Mutating a nanobody against a carrier domain

The target is a carrier domain-containing protein from Pseudomonadota.

Target sequence: MQHLEAVRNILGDVLNLGERKHTLTASSVLLGNIPELDSMAVVNVITALEEYFDFSVDDDEISAQTFETLGSLALFVEHKLSH

Starting nanobody, numbered sequentially along the chain like the target: QVQLVETGGGLVQTGGSLRLSCKASGRFLSNFDWGWFRQAPGKERDFVAKITGSDGTTTYADSVKGRFTISRDNASNMVYLLMNNLKPEDTAVYYCAAGFSLFGNGESEESYHYWGQGTQVTVSS

Folding the sequences together gives this model.
Amino acid sequence: MQHLEAVRNILGDVLNLGERKHTLTASSVLLGNIPELDSMAVVNVITALEEYFDFSVDDDEISAQTFETLGSLALFVEHKLSH
Amino acid sequence: QVQLVETGGGLVQTGGSLRLSCKASGRFLSNFDWGWFRQAPGKERDFVAKITGSDGTTTYADSVKGRFTISRDNASNMVYLLMNNLKPEDTAVYYCAAGFSLFGNGESEESYHYWGQGTQVTVSS
Repeated sequence: MQHLEAVRNILGDVLNLGERKHTLTASSVLLGNIPELDSMAVVNVITALEEYFDFSVDDDEISAQTFETLGSLALFVEHKLSH
Repeated sequence: QVQLVETGGGLVQTGGSLRLSCKASGRFLSNFDWGWFRQAPGKERDFVAKITGSDGTTTYADSVKGRFTISRDNASNMVYLLMNNLKPEDTAVYYCAAGFSLFGNGESEESYHYWGQGTQVTVSS
């Protein structure tokens, strides 16, 4: 899965997970299972992804599926970069 | 960052009316649900009202039903709380709150992660 490592690192940095970021795999659930991932963090993660990958995210592109797992977030990034 | 600023608080007599305003600024505002909470001296912060950002569905605490109305102006990013037939028991600091709709925001303050500084409402007898 392309970009998984970069997305994991961005999550770890924004959420201040430290060594816990290394426990995250593509199947790791994010929304509802990481207490640091609150409304502020979602906005910050999206902003960090935009800056790192040089794309823009519109309001209508955000859904619960986007933040379901590390894998789904990486697929969202892959989709943004392919179009 | 999302920022919330409440205005419109003040002193009012029992039976009077007051309208609170909350101006929101920031990114992704259309993805938020909005709430009003209040905290009386020495008490926990209690739910007052919420409005969903998506379809405008409203929910009220039992103690304010029929007296308070929450509304939203999408064009100005303003959220309002119209308070009619005010009682001394309504005396509190009122807070505007916002949370991403993804978190299933209910009557609990836990899912509302952005908060204003609060505005004082005092209802005199």

All structures and binding outcomes here are computed predictions, and none comes from a laboratory measurement.

Trial 1. What do the binder mutations R27Y and Y114F do to the strength of the complex? Prediction: they weaken it greatly. In the parent sequence, meaning the best design so far, Arg27 of CDR1 hydrogen-bonds to target Thr47 and forms a salt bridge with Glu50. Tyr114 of CDR3 rests against target Ser39 and Met40. The variant has no reliable placement on the target. Losing arginine's positive charge is a plausible cause, but Tyr114 loses its hydroxyl at the same time.

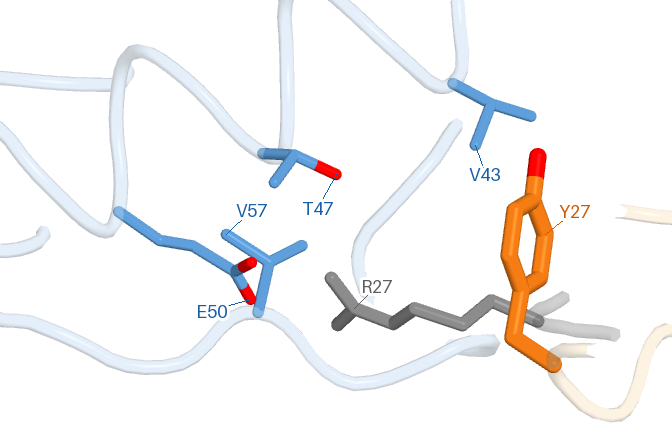
R27Y, laid onto the parent's pose near target Thr47 and Glu50, with the old side chain gray, the new one orange and target residues blue. The close-ups each come from a single predicted structure, whose polar contacts are dashed; a bond that most other predictions lack is treated as absent in the text.

Trial 2. True or false: F32H would boost the binder's affinity for the target. Prediction: false; affinity falls sharply. Phe32 in CDR1 only grazes target Ser39 and Val43, yet with the smaller, more polar histidine the complex cannot be modelled with confidence. Such light contact does not explain the loss. Perhaps the phenyl ring supports the binder's own loops.

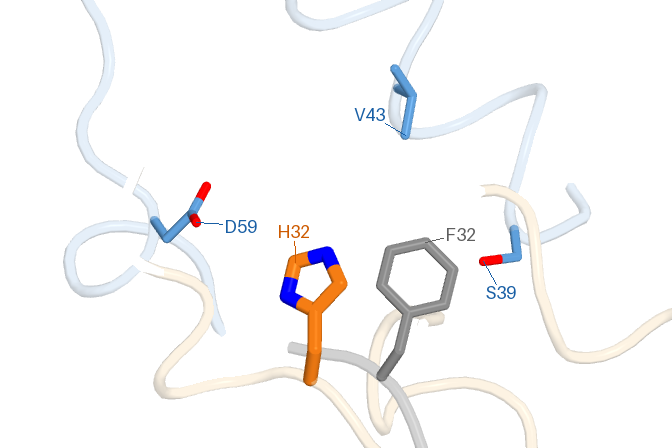
F32H beside target Ser39, Val43 and Asp59.

Trial 3. Does F28L give the target a stronger partner than the parent sequence? Prediction: no, a far weaker one. Phe28 in CDR1 lies against target Val43, Ile46, Val57, Asp59 and Ile62, a mostly hydrophobic patch. With leucine, no dependable binding arrangement emerges. Leucine is hydrophobic too, so the patch probably needs the size and flat face of the ring.

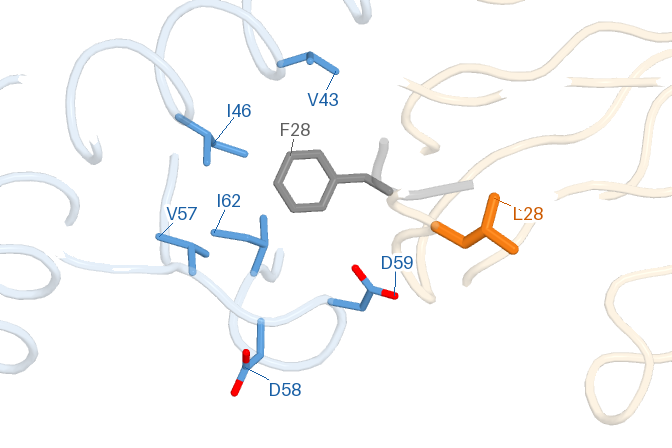
F28L among target Val43, Ile46, Val57, Asp59 and Ile62.

Trial 4. Would R27V with G99L strengthen how the binder grips the target? Prediction: no, the grip is much weaker. Valine cannot reproduce Arg27's polar bonds to target Thr47 and Glu50. In CDR3, leucine adds bulk where Gly99 only brushes target Ser39. The variant's position is uncertain, and either mutation could be responsible.

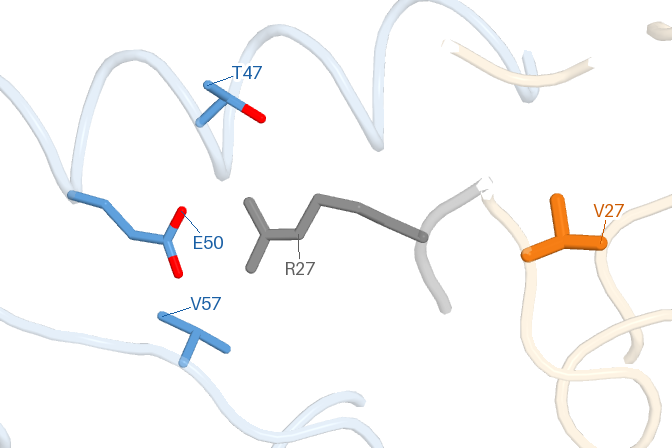
R27V, laid onto the parent's pose near target Thr47, Glu50 and Val57.

Trial 5. What do L29V and Y114N do to the strength of the complex? Prediction: they weaken it severely. Leu29 in CDR1 has only marginal contact with target Asp59, whereas Tyr114 lays its ring against target Ser39 and Met40. A small polar asparagine would be expected to cover that methionine poorly. However, the variant gives no trustworthy structure, and shortening Leu29 may also matter.

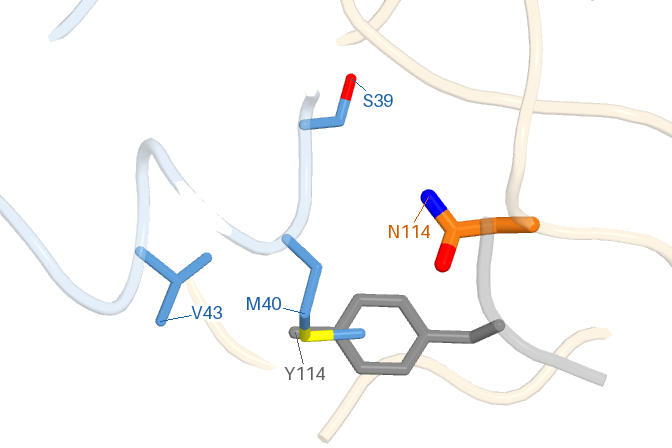
Y114N near target Ser39, Met40 and Val43.

Trial 6. True or false: F100L with H113D would raise affinity for the target. Prediction: true, affinity goes up. Both positions are in CDR3. Leu100 keeps the phenylalanine's backbone hydrogen bond to target Ser39 and its packing against Ser39 and Val42, so a ring seems unnecessary here. Like the histidine, Asp113 sits against target Asp38 and Ser39 and hydrogen-bonds to the serine's side chain and backbone. It also brings a negative charge close to Asp38, normally a liability. These contacts do not explain the gain, and neither mutation can claim it alone. Both enter the parent sequence.

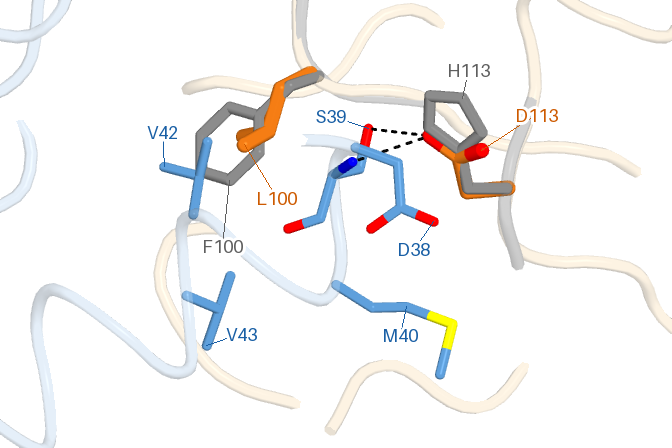
H113D and F100L around target Asp38, Ser39 and Val42.

Trial 7. Do S30R and L102D make the binder a stronger partner for the target? Prediction: no, a much weaker one. Ser30 in CDR1 hydrogen-bonds to target Asp59, and Leu102 in CDR3 nestles against target Leu31, Ser63 and Ala64. The variant finds no convincing fit. Putting a charged aspartate on a largely nonpolar surface is probably costly, though the long arginine may also be a poor substitute for a compact serine.

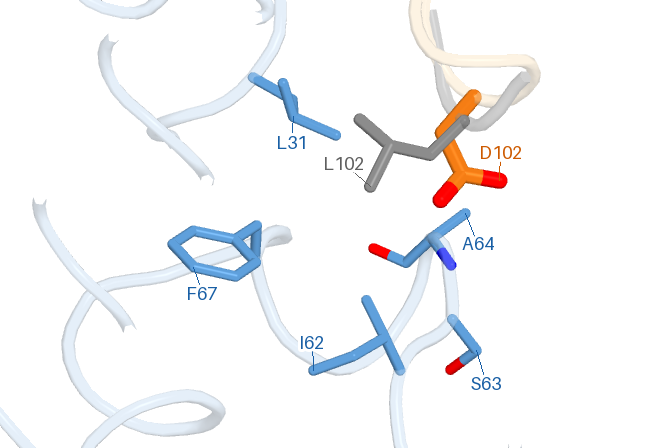
L102D near target Leu31, Ile62, Ser63, Ala64 and Phe67.

Trial 8. Would F28G with L29F tighten the binder's grip? Prediction: no, it loosens the grip drastically. Glycine removes the side chain that covers the target patch around Val43, Ile46 and Ile62. A ring appears next door, but Leu29, which it replaces, only skims target Asp59. No reliable complex results, suggesting that a neighboring phenylalanine cannot stand in for Phe28.

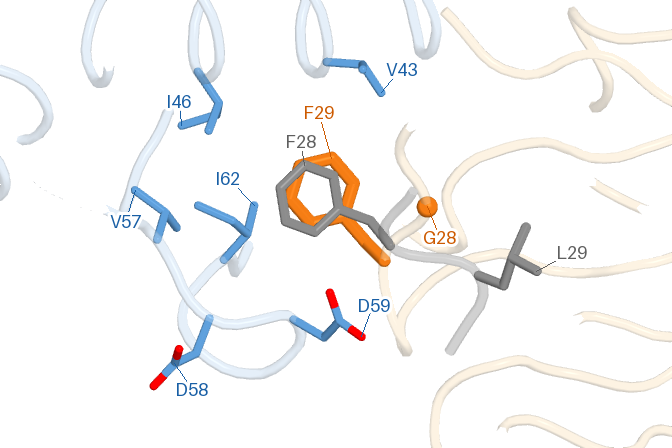
F28G and L29F beside target Val43, Ile46, Val57, Asp59 and Ile62.

Trial 9. What does L102F do to the strength of the complex? Prediction: it strengthens it. Phe102 keeps the leucine's contacts with target Ser63 and Ala64, gives up target Leu31, and reaches Val42, Ile62 and Phe67. The larger ring apparently fills this hydrophobic area better. In CDR1, Phe28 gains contact with target Asp58, Asn31 meets target Ile62, and the backbone of Ser30 hydrogen-bonds to target Asp59. Binder Phe103 loses contact with target Ser39. L102F joins the parent sequence.

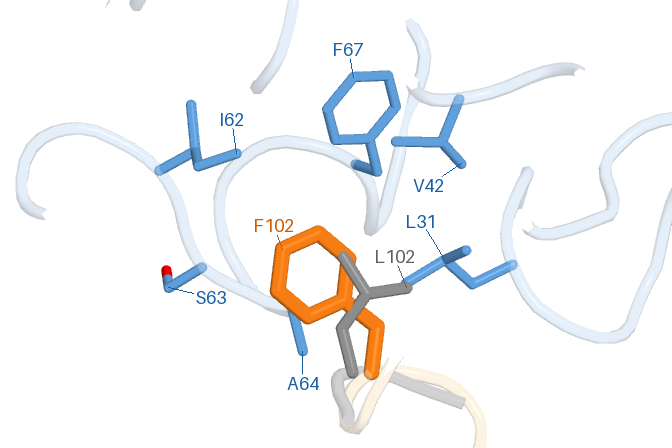
L102F among target Leu31, Val42, Ile62, Ser63, Ala64 and Phe67.

Trial 10. True or false: F28R with Y114W would boost affinity. Prediction: false; affinity drops steeply. Arginine puts a charge where Phe28 meets the target's valines and isoleucines, while tryptophan enlarges the ring next to target Ser39 and Met40. Target Asp58 and Asp59 might seem to invite an arginine, but the variant cannot be placed with confidence. Losing Phe28 is the likelier cause, given trial 3, although Trp114 may contribute.

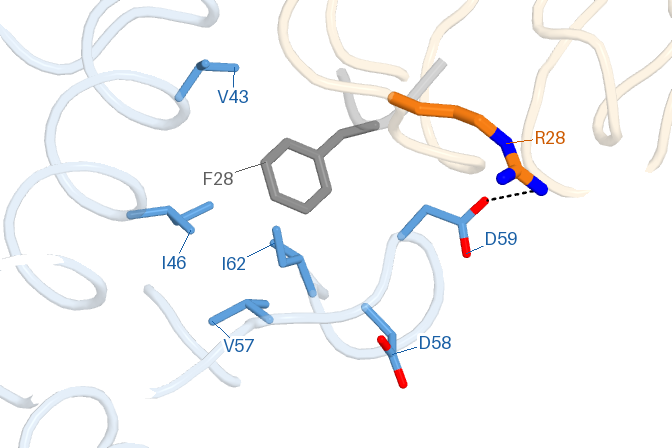
F28R near target Val43, Ile46, Val57, Asp58, Asp59 and Ile62.

Trial 11. With Phe102 in place, does F28L give the target a stronger partner? Prediction: no, a far weaker one. Leu28 leaves the hydrophobic patch and retains only a glancing contact with target Asp59. Binder Arg27 now leans on target Val43. Binder Asn31 shifts its hydrogen bond from the backbone of target Asp59 to that of Ile62, and stops packing against Ile62. The improvement in CDR3 does not seem to make the CDR1 ring dispensable.

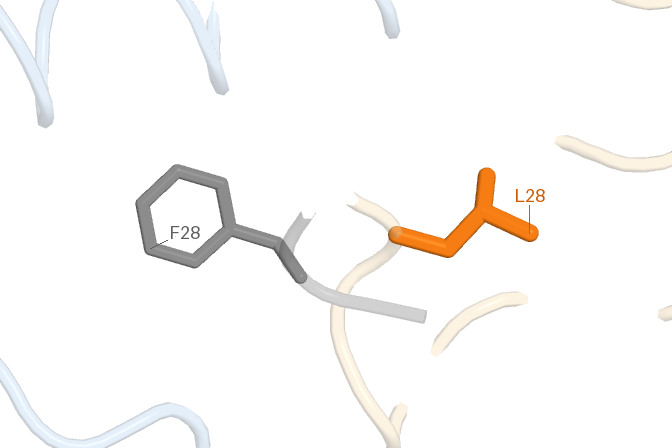
F28L, with the old binder laid onto the new pose and no target residue close enough to draw.

Trial 12. Would S108D strengthen the binder's hold on the target? Prediction: no, binding stays roughly where it was. Neither serine nor aspartate at this CDR3 position makes lasting contact with the target, so the new charge presumably has little to attract or repel. Binder Gln1 gains a hydrogen bond to the backbone of target Met40, without evident benefit. The parent sequence keeps Ser108.

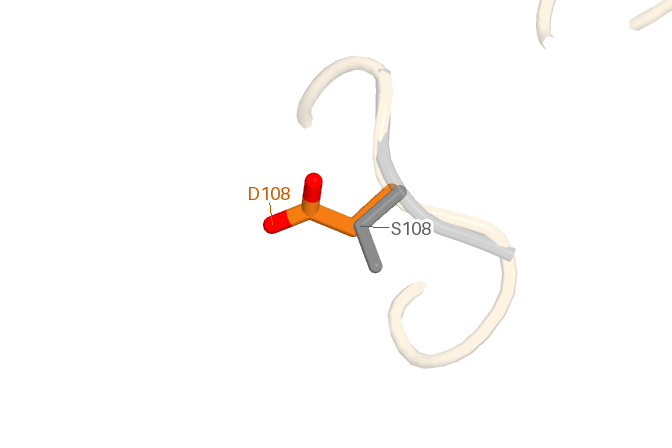
S108D, with no target residue close enough to draw.

Trial 13. What does N31L do to the strength of the complex? Prediction: nothing notable. Binder Leu31 still lies against target Ile62 but cannot make the asparagine's hydrogen bond to the backbone of target Asp59. Binder Phe103 regains target Ser39, while Phe28 loses target Asp58, Phe102 loses target Ile62, and Ser30 loses its backbone bond to Asp59. A more hydrophobic neighbor for Ile62 may offset these losses. The parent sequence is unchanged.

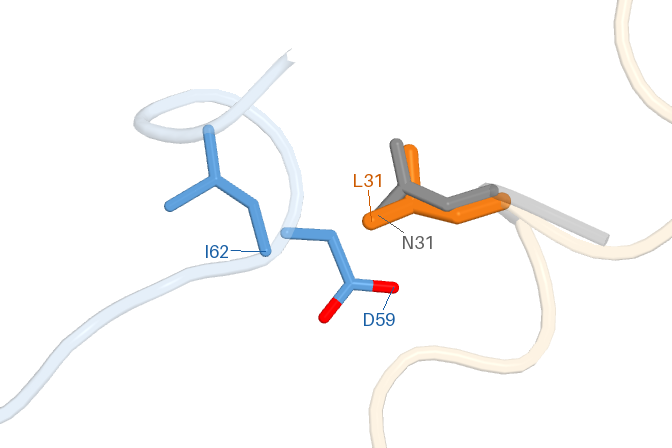
N31L beside target Asp59 and Ile62.

Trial 14. True or false: F28L with T52L would increase affinity. Prediction: false; affinity goes down. Leu28 again only grazes target Asp59, and position 52 in CDR2 has no consistent target contact as threonine or leucine. Binder Arg27 moves against target Val43 and loses its bond to Thr47. Binder Leu29 meets target Asp59, and Ser30 trades its earlier bonds to that residue for one between backbones. The predicted loss is milder than with F28L alone, for reasons the contacts leave unclear.

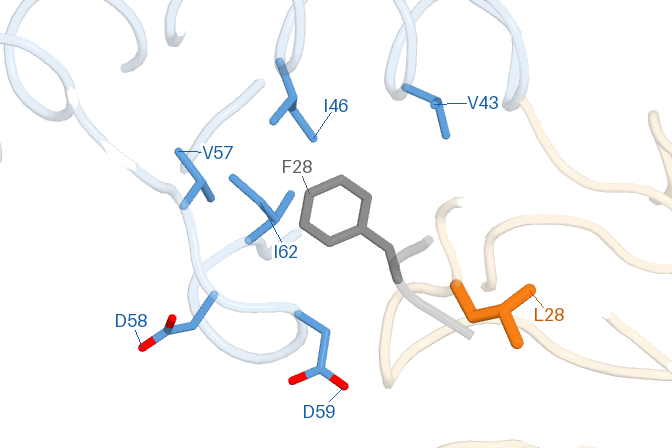
F28L near target Val43, Ile46, Val57, Asp58, Asp59 and Ile62.

Trial 15. Do N31L and G99V give the target a stronger partner than the parent sequence? Prediction: yes, a stronger one. Binder Leu31 again keeps contact with target Ile62 and forgoes the bond to the Asp59 backbone. Val99, like the glycine, only brushes target Ser39. Binder Phe103 regains Ser39, and Ser30 loses its backbone bond to Asp59. Because N31L alone makes little difference, the gain points to Val99, by itself or together with Leu31. The contacts do not show why, though valine may stiffen CDR3. Both mutations enter the parent sequence.

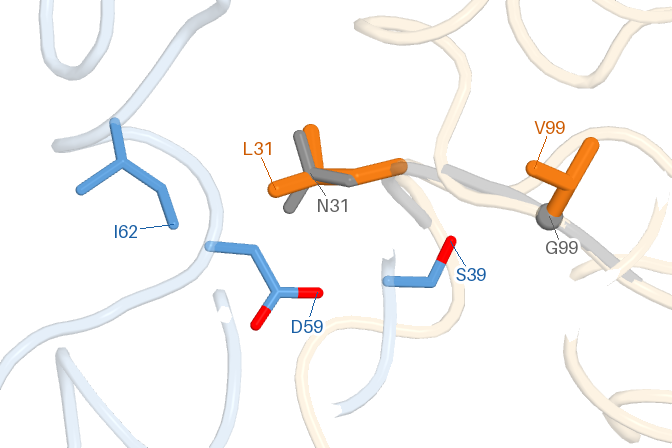
N31L and G99V near target Ser39, Asp59 and Ile62.

Trial 16. Would F28D strengthen how the binder grips the target? Prediction: no, it weakens the grip greatly. Asp28 loses the ring's contacts with target Val43, Ile46, Val57 and Ile62 and sits against Asp59, where the like charges should repel. Binder Leu31 gains contact with Asp59, but Arg27 loses its bond to target Thr47 and Phe103 loses target Leu37. Giving up the hydrophobic patch probably does much of the damage, since uncharged leucine also fares badly here.

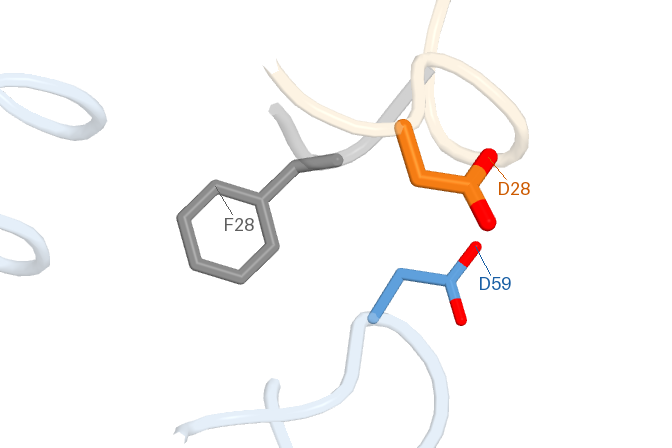
F28D beside target Asp59, with the old binder laid onto the new pose.

The best design overall comes from trial 15 and carries N31L, G99V, F100L, L102F and H113D. It is predicted to bind far better than the starting nanobody, with a confidently modelled interface.

Final sequence: QVQLVETGGGLVQTGGSLRLSCKASGRFLSLFDWGWFRQAPGKERDFVAKITGSDGTTTYADSVKGRFTISRDNASNMVYLLMNNLKPEDTAVYYCAAVLSFFGNGESEESYDYWGQGTQVTVSS

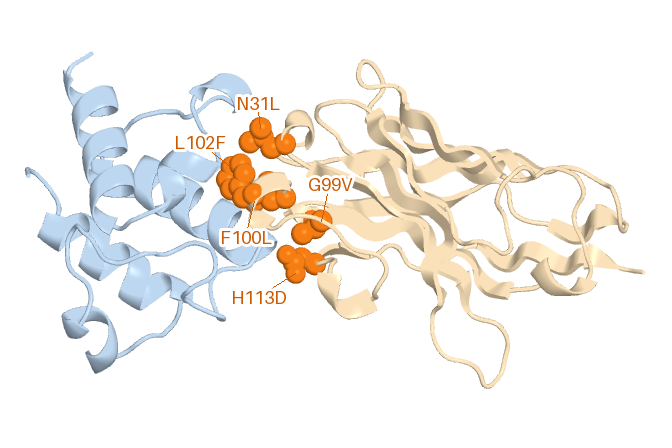
The whole final complex, with the target pale blue, the binder pale orange and the side chains that differ from the start as orange spheres.

What, then, does this target want from a binder? The predictions favor hydrophobic anchors in both CDR1 and CDR3. Phe28 covers target Val43, Ile46, Val57 and Ile62, and every variant replacing it fares worse. Position 102 favors phenylalanine over leucine, and in the final model its ring meets target Leu31, Ile62, Ser63 and Ala64. Binder Phe103, never varied, covers target Leu31, Leu37, Asp38, Ser39 and Val42.

Around these anchors, the favored design keeps a positive Arg27 for target Glu50 and Thr47, a small hydrogen-bonding Ser30 for target Asp59, and an aromatic Tyr114 against target Met40, although none of these is tested alone. Binder Leu100 and Asp113 hydrogen-bond to target Ser39 and are favored as a pair. So are binder Leu31, against target Ile62, and Val99.

The predictions argue against shrinking or charging position 28, against histidine in place of Phe32 despite its light contact, and, less certainly, against a negative charge at position 102.